# Designing a minibinder for a DUF4158 domain

The target is a DUF4158 domain-containing protein from Streptosporangiaceae.

Target sequence: MAVDYLSDEQVRRYGAFVADPTPEELEQFFFLDEQGLVEARKKRRKHNRLGWSVQWGTVRMLGTFLEDPIEVPWAVVDYVAEQLGIDDPSCIKQYAERSETQYEHTGEIRKLLTFREFAEAEE

Starting binder, the first template: QHISPESFYEMYLELIADMKEHPNGDGTPEDDEENYQFLKQYAKKVKDEEDKKKFKKLVKEFKKLIQ

Predicted complex (target, then binder):
Amino acid sequence: MAVDYLSDEQVRRYGAFVADPTPEELEQFFFLDEQGLVEARKKRRKHNRLGWSVQWGTVRMLGTFLEDPIEVPWAVVDYVAEQLGIDDPSCIKQYAERSETQYEHTGEIRKLLTFREFAEAEE
Amino acid sequence: QHISPESFYEMYLELIADMKEHPNGDGTPEDDEENYQFLKQYAKKVKDEEDKKKFKKLVKEFKKLIQ
């Protein structure tokens, strides 16, 4: 039973979003702690802050980066935007326009996650 | 969601360094003004006397960059 439940969760988290995250999943994976807020706000423009933060939560929840990093439920974008003080979350559409920025951010996130795993035992 | 004064200060040092390195970079006047106001509002809440001095200098430096 526990193994089956975890397998279902792993499959859903490994692939693309199949449904809106639950409130619990939003809080677990898309809540910006101090590290998340600091890294997001180092981005000069709001759409880059929002895009980075969405990618940061997405990879933690799904275990992979998406080909289109903004093809996520609107509930995700709204949840992150509120934490960043972004009044118009539709600005995230500008994030999709520059693939080089998106790739730079995936590299940053991989580095942060690798450092986190080193500092914390793999469970 | 709270950012400590130490982390906030270092965050803005990195932002300022990026703005100096890329003066014609991917910033807009609107974003720069918002980042400036965010810094100013945070600086008003700083209580430690040494931190107050650091944030006062930081606010002044940021203002020069966006003028």

Every structure and every effect on binding described here is computed, not measured.

## The binder's loops and first helix

Does glutamate in place of Met19, in the binder's first helix, leave binding intact?

Prediction: No, it impairs binding, and the template stays. Methionine lies against the target's Arg44. Glutamate keeps that contact and adds a salt bridge, but the binder's Asp31 loses its bridge to the target's Arg45. The new charge pair may not repay that loss and the cost of shedding water.

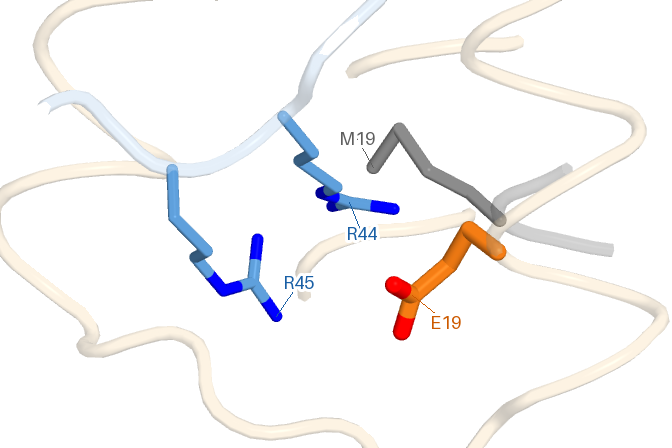
Glutamate in place of Met19 beside Arg44 and Arg45, with the old side chain gray, the new one orange and target residues blue. Throughout, dashed lines are the polar contacts of just the one model drawn; some don't hold up in repeat predictions, and the text doesn't count them.

What happens to binding with aspartate in place of Gln1, at the binder's N terminus?

Prediction: It likely goes down, so the template is kept. Glutamine rests on the target's Phe31, Leu37 and Gln83, and hydrogen-bonds to Gln83 and the Leu32 backbone. Aspartate only grazes Leu37. A negative charge probably suits neither this hydrophobic patch nor the target's neighbouring Asp33 and Glu34.

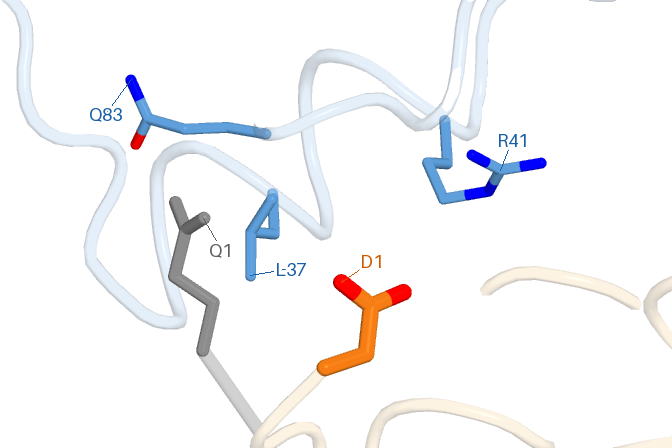
Aspartate in place of Gln1 near the target's Leu37, Arg41 and Gln83, with the old binder overlaid on the new pose.

How is the favourability of binding affected by glutamate in place of Asp26, in the loop between the binder's first two helices?

Prediction: It is about the same, and the template keeps aspartate. Both acids lie against the target's Arg45. The glutamate design adds a backbone hydrogen bond to that arginine, with no evident benefit.

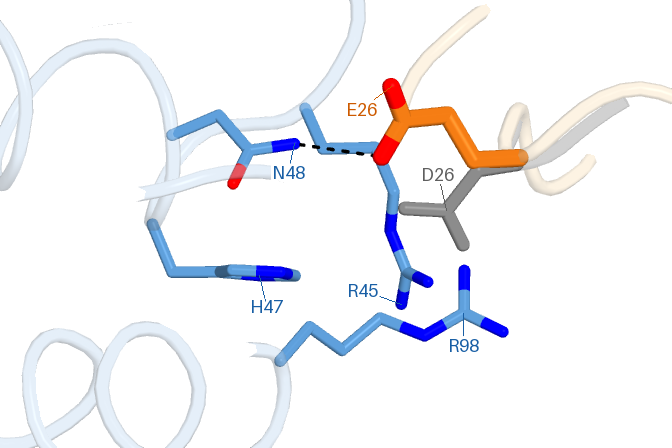
Glutamate in place of Asp26, with the target's Arg45, His47, Asn48 and Arg98.

Does binding stay intact with tyrosine in place of both Leu15 and Asp26, plus glutamate in place of Thr28?

Prediction: No, it is severely impaired, and none is adopted. In the template, the first helix's Leu15 meets the target's Arg44, while in the loop Asp26 rests on Arg45 and Thr28 skims it. The new design has no reliable bound arrangement. Two bulky rings could crowd the arginines, but no single substitution can be blamed.

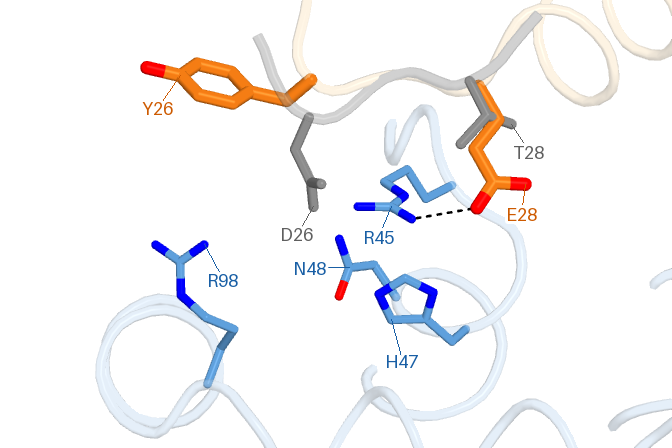
Tyrosine in place of Asp26 and glutamate in place of Thr28, with the target's Arg45, His47, Asn48 and Arg98.

What happens to binding with tyrosine in place of Ile3, in the binder's N-terminal loop?

Prediction: It likely drops sharply, so isoleucine stays. Isoleucine sits on the target's Leu37, and tyrosine reaches Val38 as well. However, the binder's Gln1 loses its contact with Phe31 and both hydrogen bonds, suggesting that the larger ring dislodges the end of the chain.

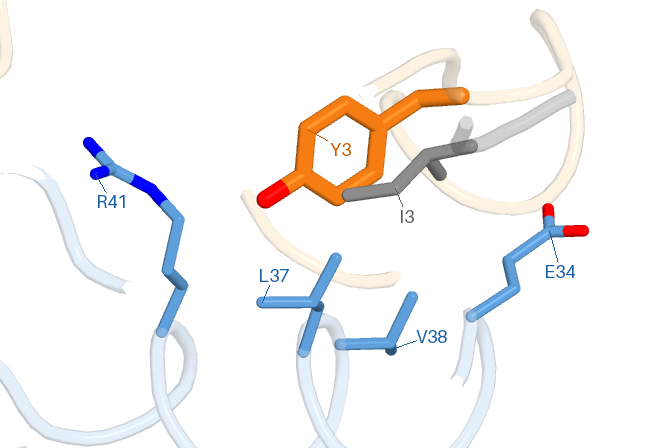
Tyrosine in place of Ile3, with the target's Glu34, Leu37, Val38 and Arg41.

## The second helix and the loops

How is the favourability of binding affected by leucine in place of the binder's Glu34, in its second helix?

Prediction: It falls steeply, and the design is dropped. Glutamate forms a salt bridge with the target's Lys46, which leucine cannot do. The complex can no longer be modelled with confidence, so the importance of this charge pair is an inference.

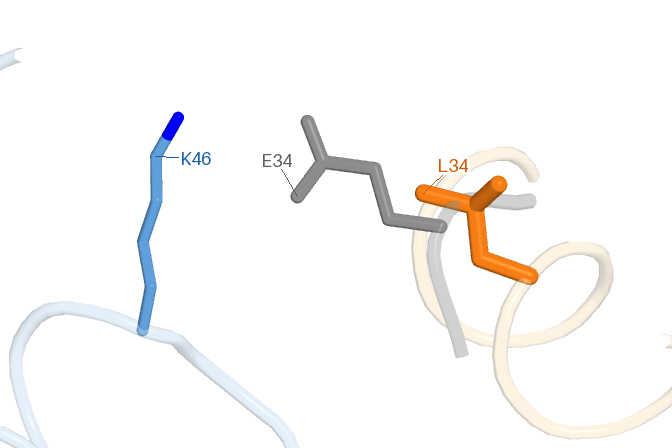
Leucine in place of the binder's Glu34, with the target's Lys46.

Does alanine in place of the N-terminal Gln1 leave binding intact?

Prediction: Yes, essentially untouched, and the template retains glutamine. Alanine gives up both hydrogen bonds but nestles against the target's Phe31, Asp33 and Leu37. Those bonds therefore seem dispensable, and aspartate's problem is more likely its charge and lost hydrophobic contact.

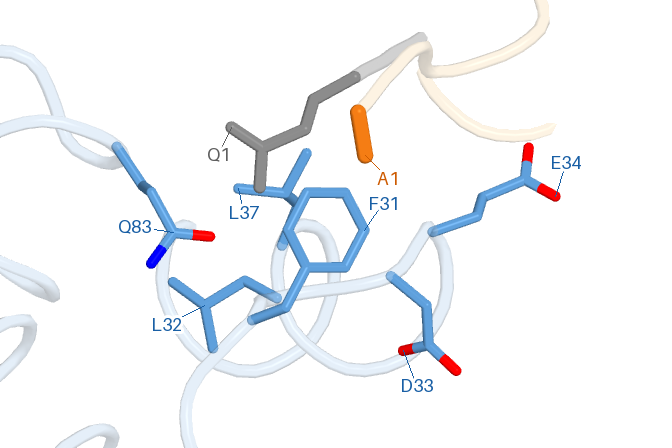
Alanine in place of Gln1, with the target's Phe31, Leu32, Asp33, Glu34, Leu37 and Gln83.

What happens to binding with lysine in place of Thr28, in the connecting loop?

Prediction: It likely goes up, and this design becomes the template. Threonine hardly reaches the target's Arg45, whereas lysine lies along it and hydrogen-bonds to it through the backbone. The binder's Met11 and Leu15 also gain contact with Lys42, and its Asp18 pairs with Arg44, although Asp31 loses its bridge to Arg45. Closer seating of the loop and first helix may outweigh having two positive charges side by side.

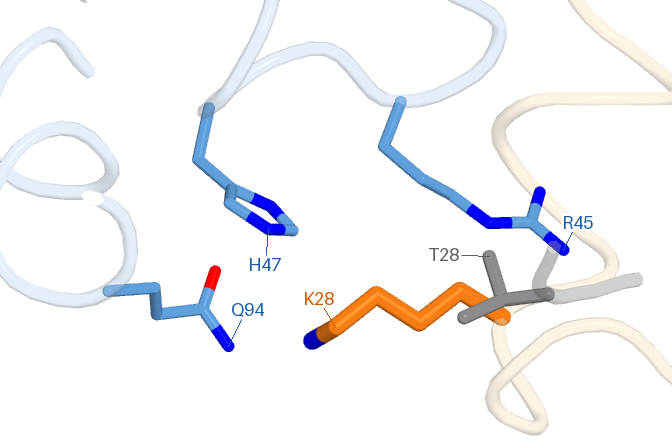
Lysine in place of Thr28, with the target's Arg45, His47 and Gln94.

How is the favourability of binding affected by aspartate in place of Phe38, in the second helix?

Prediction: It goes far down, so phenylalanine stays. The ring lies against the target's Arg41, and with aspartate no dependable bound structure emerges. An opposite charge apparently cannot replace a broad aromatic surface, which may also support the binder's own fold.

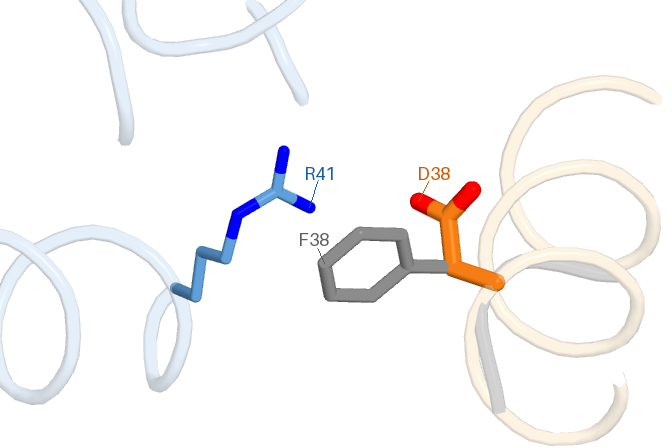
Aspartate in place of Phe38 beside the target's Arg41, with the variant overlaid on the earlier design's pose.

Does glutamine in place of the loop's Lys28 leave binding intact?

Prediction: Yes, it barely changes, and lysine remains in the template. Glutamine loses the packing against the target's Arg45 but preserves the backbone hydrogen bond. The advantage over threonine thus seems to depend on backbone placement more than on positive charge.

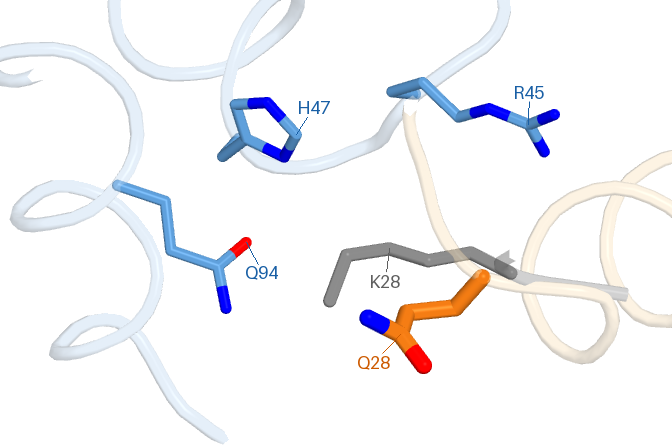
Glutamine in place of Lys28, with the target's Arg45, His47 and Gln94.

## The first helix and its surroundings

What happens to binding with leucine in place of Met11, in the first helix?

Prediction: It likely falls a long way, and leucine is not kept. Methionine spans the target's Val38, Arg41 and Lys42, but leucine misses Val38. Elsewhere, the binder's Leu15 leaves Arg44, and its Lys28 loses the backbone bond to Arg45 while sitting close to that like charge. Asp26 and Asp31 gain bonds to Arg45, though Asp31 lets go of Lys46. A poor local fit may be shifting the whole binder.

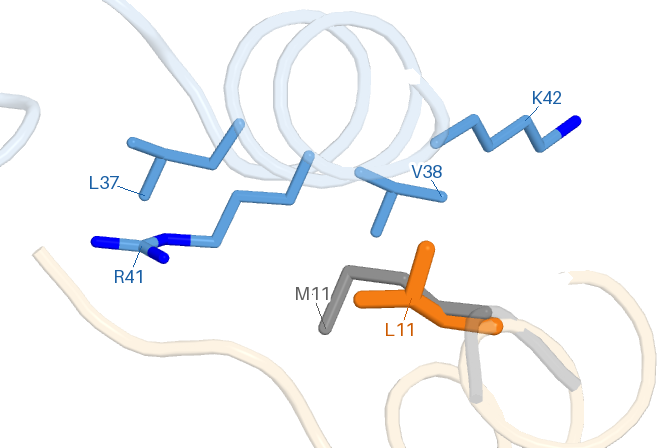
Leucine in place of Met11, with the target's Leu37, Val38, Arg41 and Lys42.

How is the favourability of binding affected by isoleucine in place of the same Met11?

Prediction: It goes up, making this design the template. Isoleucine keeps all three target contacts, including Val38. The binder's Glu10 takes over from Glu14 in the salt bridge to Lys42, and its Asp31 regains the bridge to Arg45. Leucine and isoleucine are isomers, so their different results point to shape: branching next to the backbone appears to fit here.

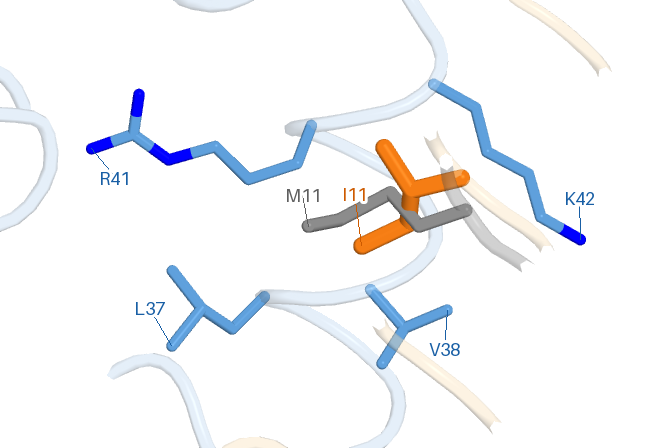
Isoleucine in place of Met11, with the target's Leu37, Val38, Arg41 and Lys42.

Does binding stay intact with phenylalanine in place of His2, valine in place of Glu14 and phenylalanine in place of Tyr36?

Prediction: Yes, and it improves, so all three enter the template. Position 2, in the N-terminal loop, only brushes the target's Glu34 before and after. Valine, in the first helix, rests on Lys42 as glutamate does. Position 36, in the second helix, has no lasting target contact either way. The binder's Asp26 replaces Asp31 in bridging to Arg45, while its Lys28 settles against Arg45 and hydrogen-bonds to Gln94. The substituted residues' own contacts do not explain the gain, and none can be credited alone.

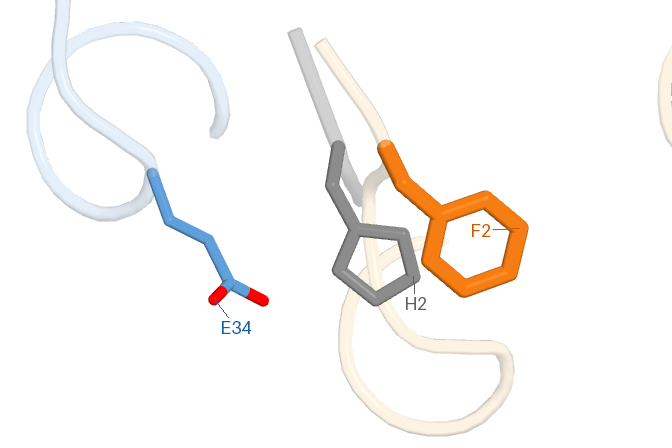
Phenylalanine in place of His2, with the target's Glu34.

## Around the target's Arg44 and Glu34

What happens to binding with glutamine in place of Asp32, in the binder's second helix?

Prediction: It likely goes down greatly, so aspartate stays. Aspartate forms salt bridges with both Arg44 and Arg45 of the target. Neutral glutamine only grazes Arg44, and the binder's Lys28 loses its backbone bond to Arg45. The acid probably holds both arginines in position for their other partners.

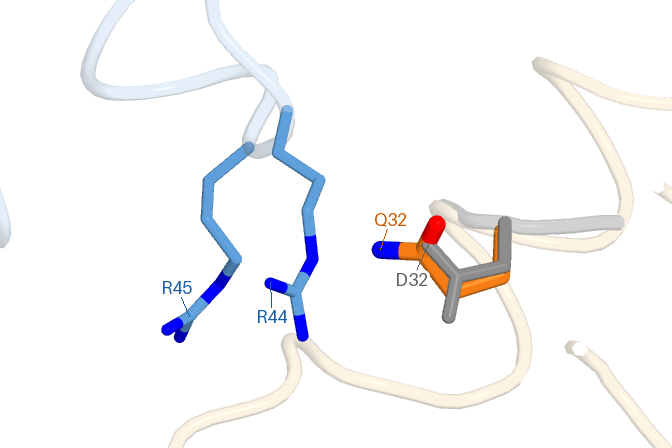
Glutamine in place of Asp32, with the target's Arg44 and Arg45.

How is the favourability of binding affected by asparagine in place of His22, in the connecting loop?

Prediction: It is largely unaffected, and the template keeps histidine. Both residues hydrogen-bond to the target's Arg44 through their backbone, which probably explains the tolerance. The binder's Lys28 loses its packing on Arg45 at little apparent cost.

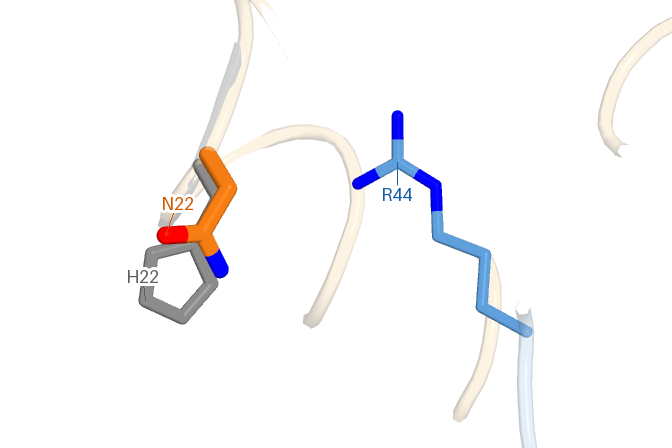
Asparagine in place of His22, with the target's Arg44.

Does binding stay intact with valine in place of Phe2, arginine in place of Ser4 and serine in place of Met19?

Prediction: No, it is badly impaired, and the template stands. In the N-terminal loop, position 2 still only skims the target's Glu34, while arginine keeps serine's backbone bond to that residue and adds packing and a salt bridge. In the first helix, Ser19 trades methionine's packing on Arg44 for a hydrogen bond. The binder's Glu10 and Ile11 stop packing against Lys42, and its Lys28 against Arg45. The new polar bonds seem not to make up for this, though the substitutions cannot be judged separately.

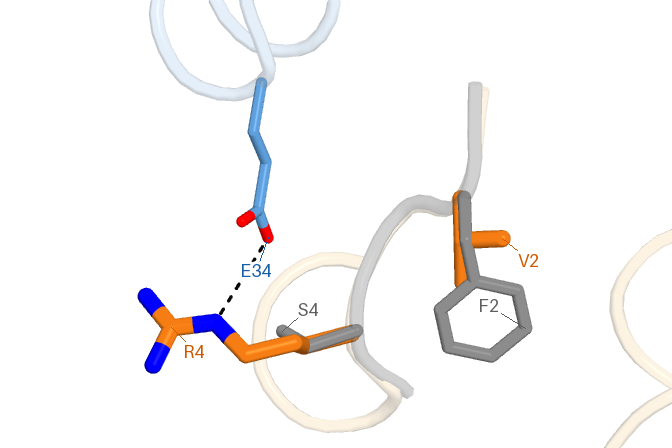
Arginine in place of Ser4 and valine in place of Phe2, with the target's Glu34.

## The whole interface

The best design carries Phe2, Ile11, Val14, Lys28 and Phe36, and is predicted to bind far better than the starting binder, with a confidently modelled interface.

Its sequence: QFISPESFYEIYLVLIADMKEHPNGDGKPEDDEENFQFLKQYAKKVKDEEDKKKFKKLVKEFKKLIQ

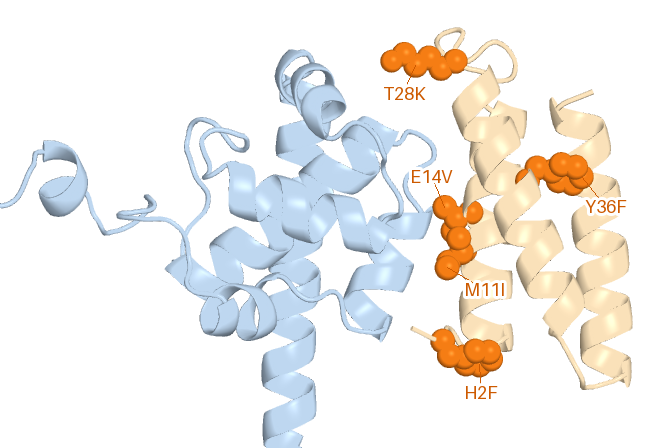
The final complex, with the target pale blue, the binder pale orange and side chains that differ from the start as orange spheres.

The predictions favor a binder that meets the target's basic Arg44, Arg45 and Lys46 with well-placed acids, especially the binder's Asp32 and Glu34, supported by Asp26 and Asp31. Its connecting loop offers backbone hydrogen bonds to the arginines from position 22, as histidine or asparagine, and position 28, as lysine or glutamine.

They also favor closely fitting nonpolar side chains on the binder: isoleucine at 11 across the target's Val38, Arg41 and Lys42, phenylalanine at 38 on Arg41, methionine at 19 on Arg44, and isoleucine at 3 on Leu37. Position 1 accepts neutral glutamine or alanine.

On the same computed evidence, avoid removing the binder's charge at 32 or 34, placing acids at 1, 19 or 38, or using tyrosine at 3 or leucine at 11. On this target, an extra salt bridge is no assurance of better predicted binding when existing contacts are lost with it.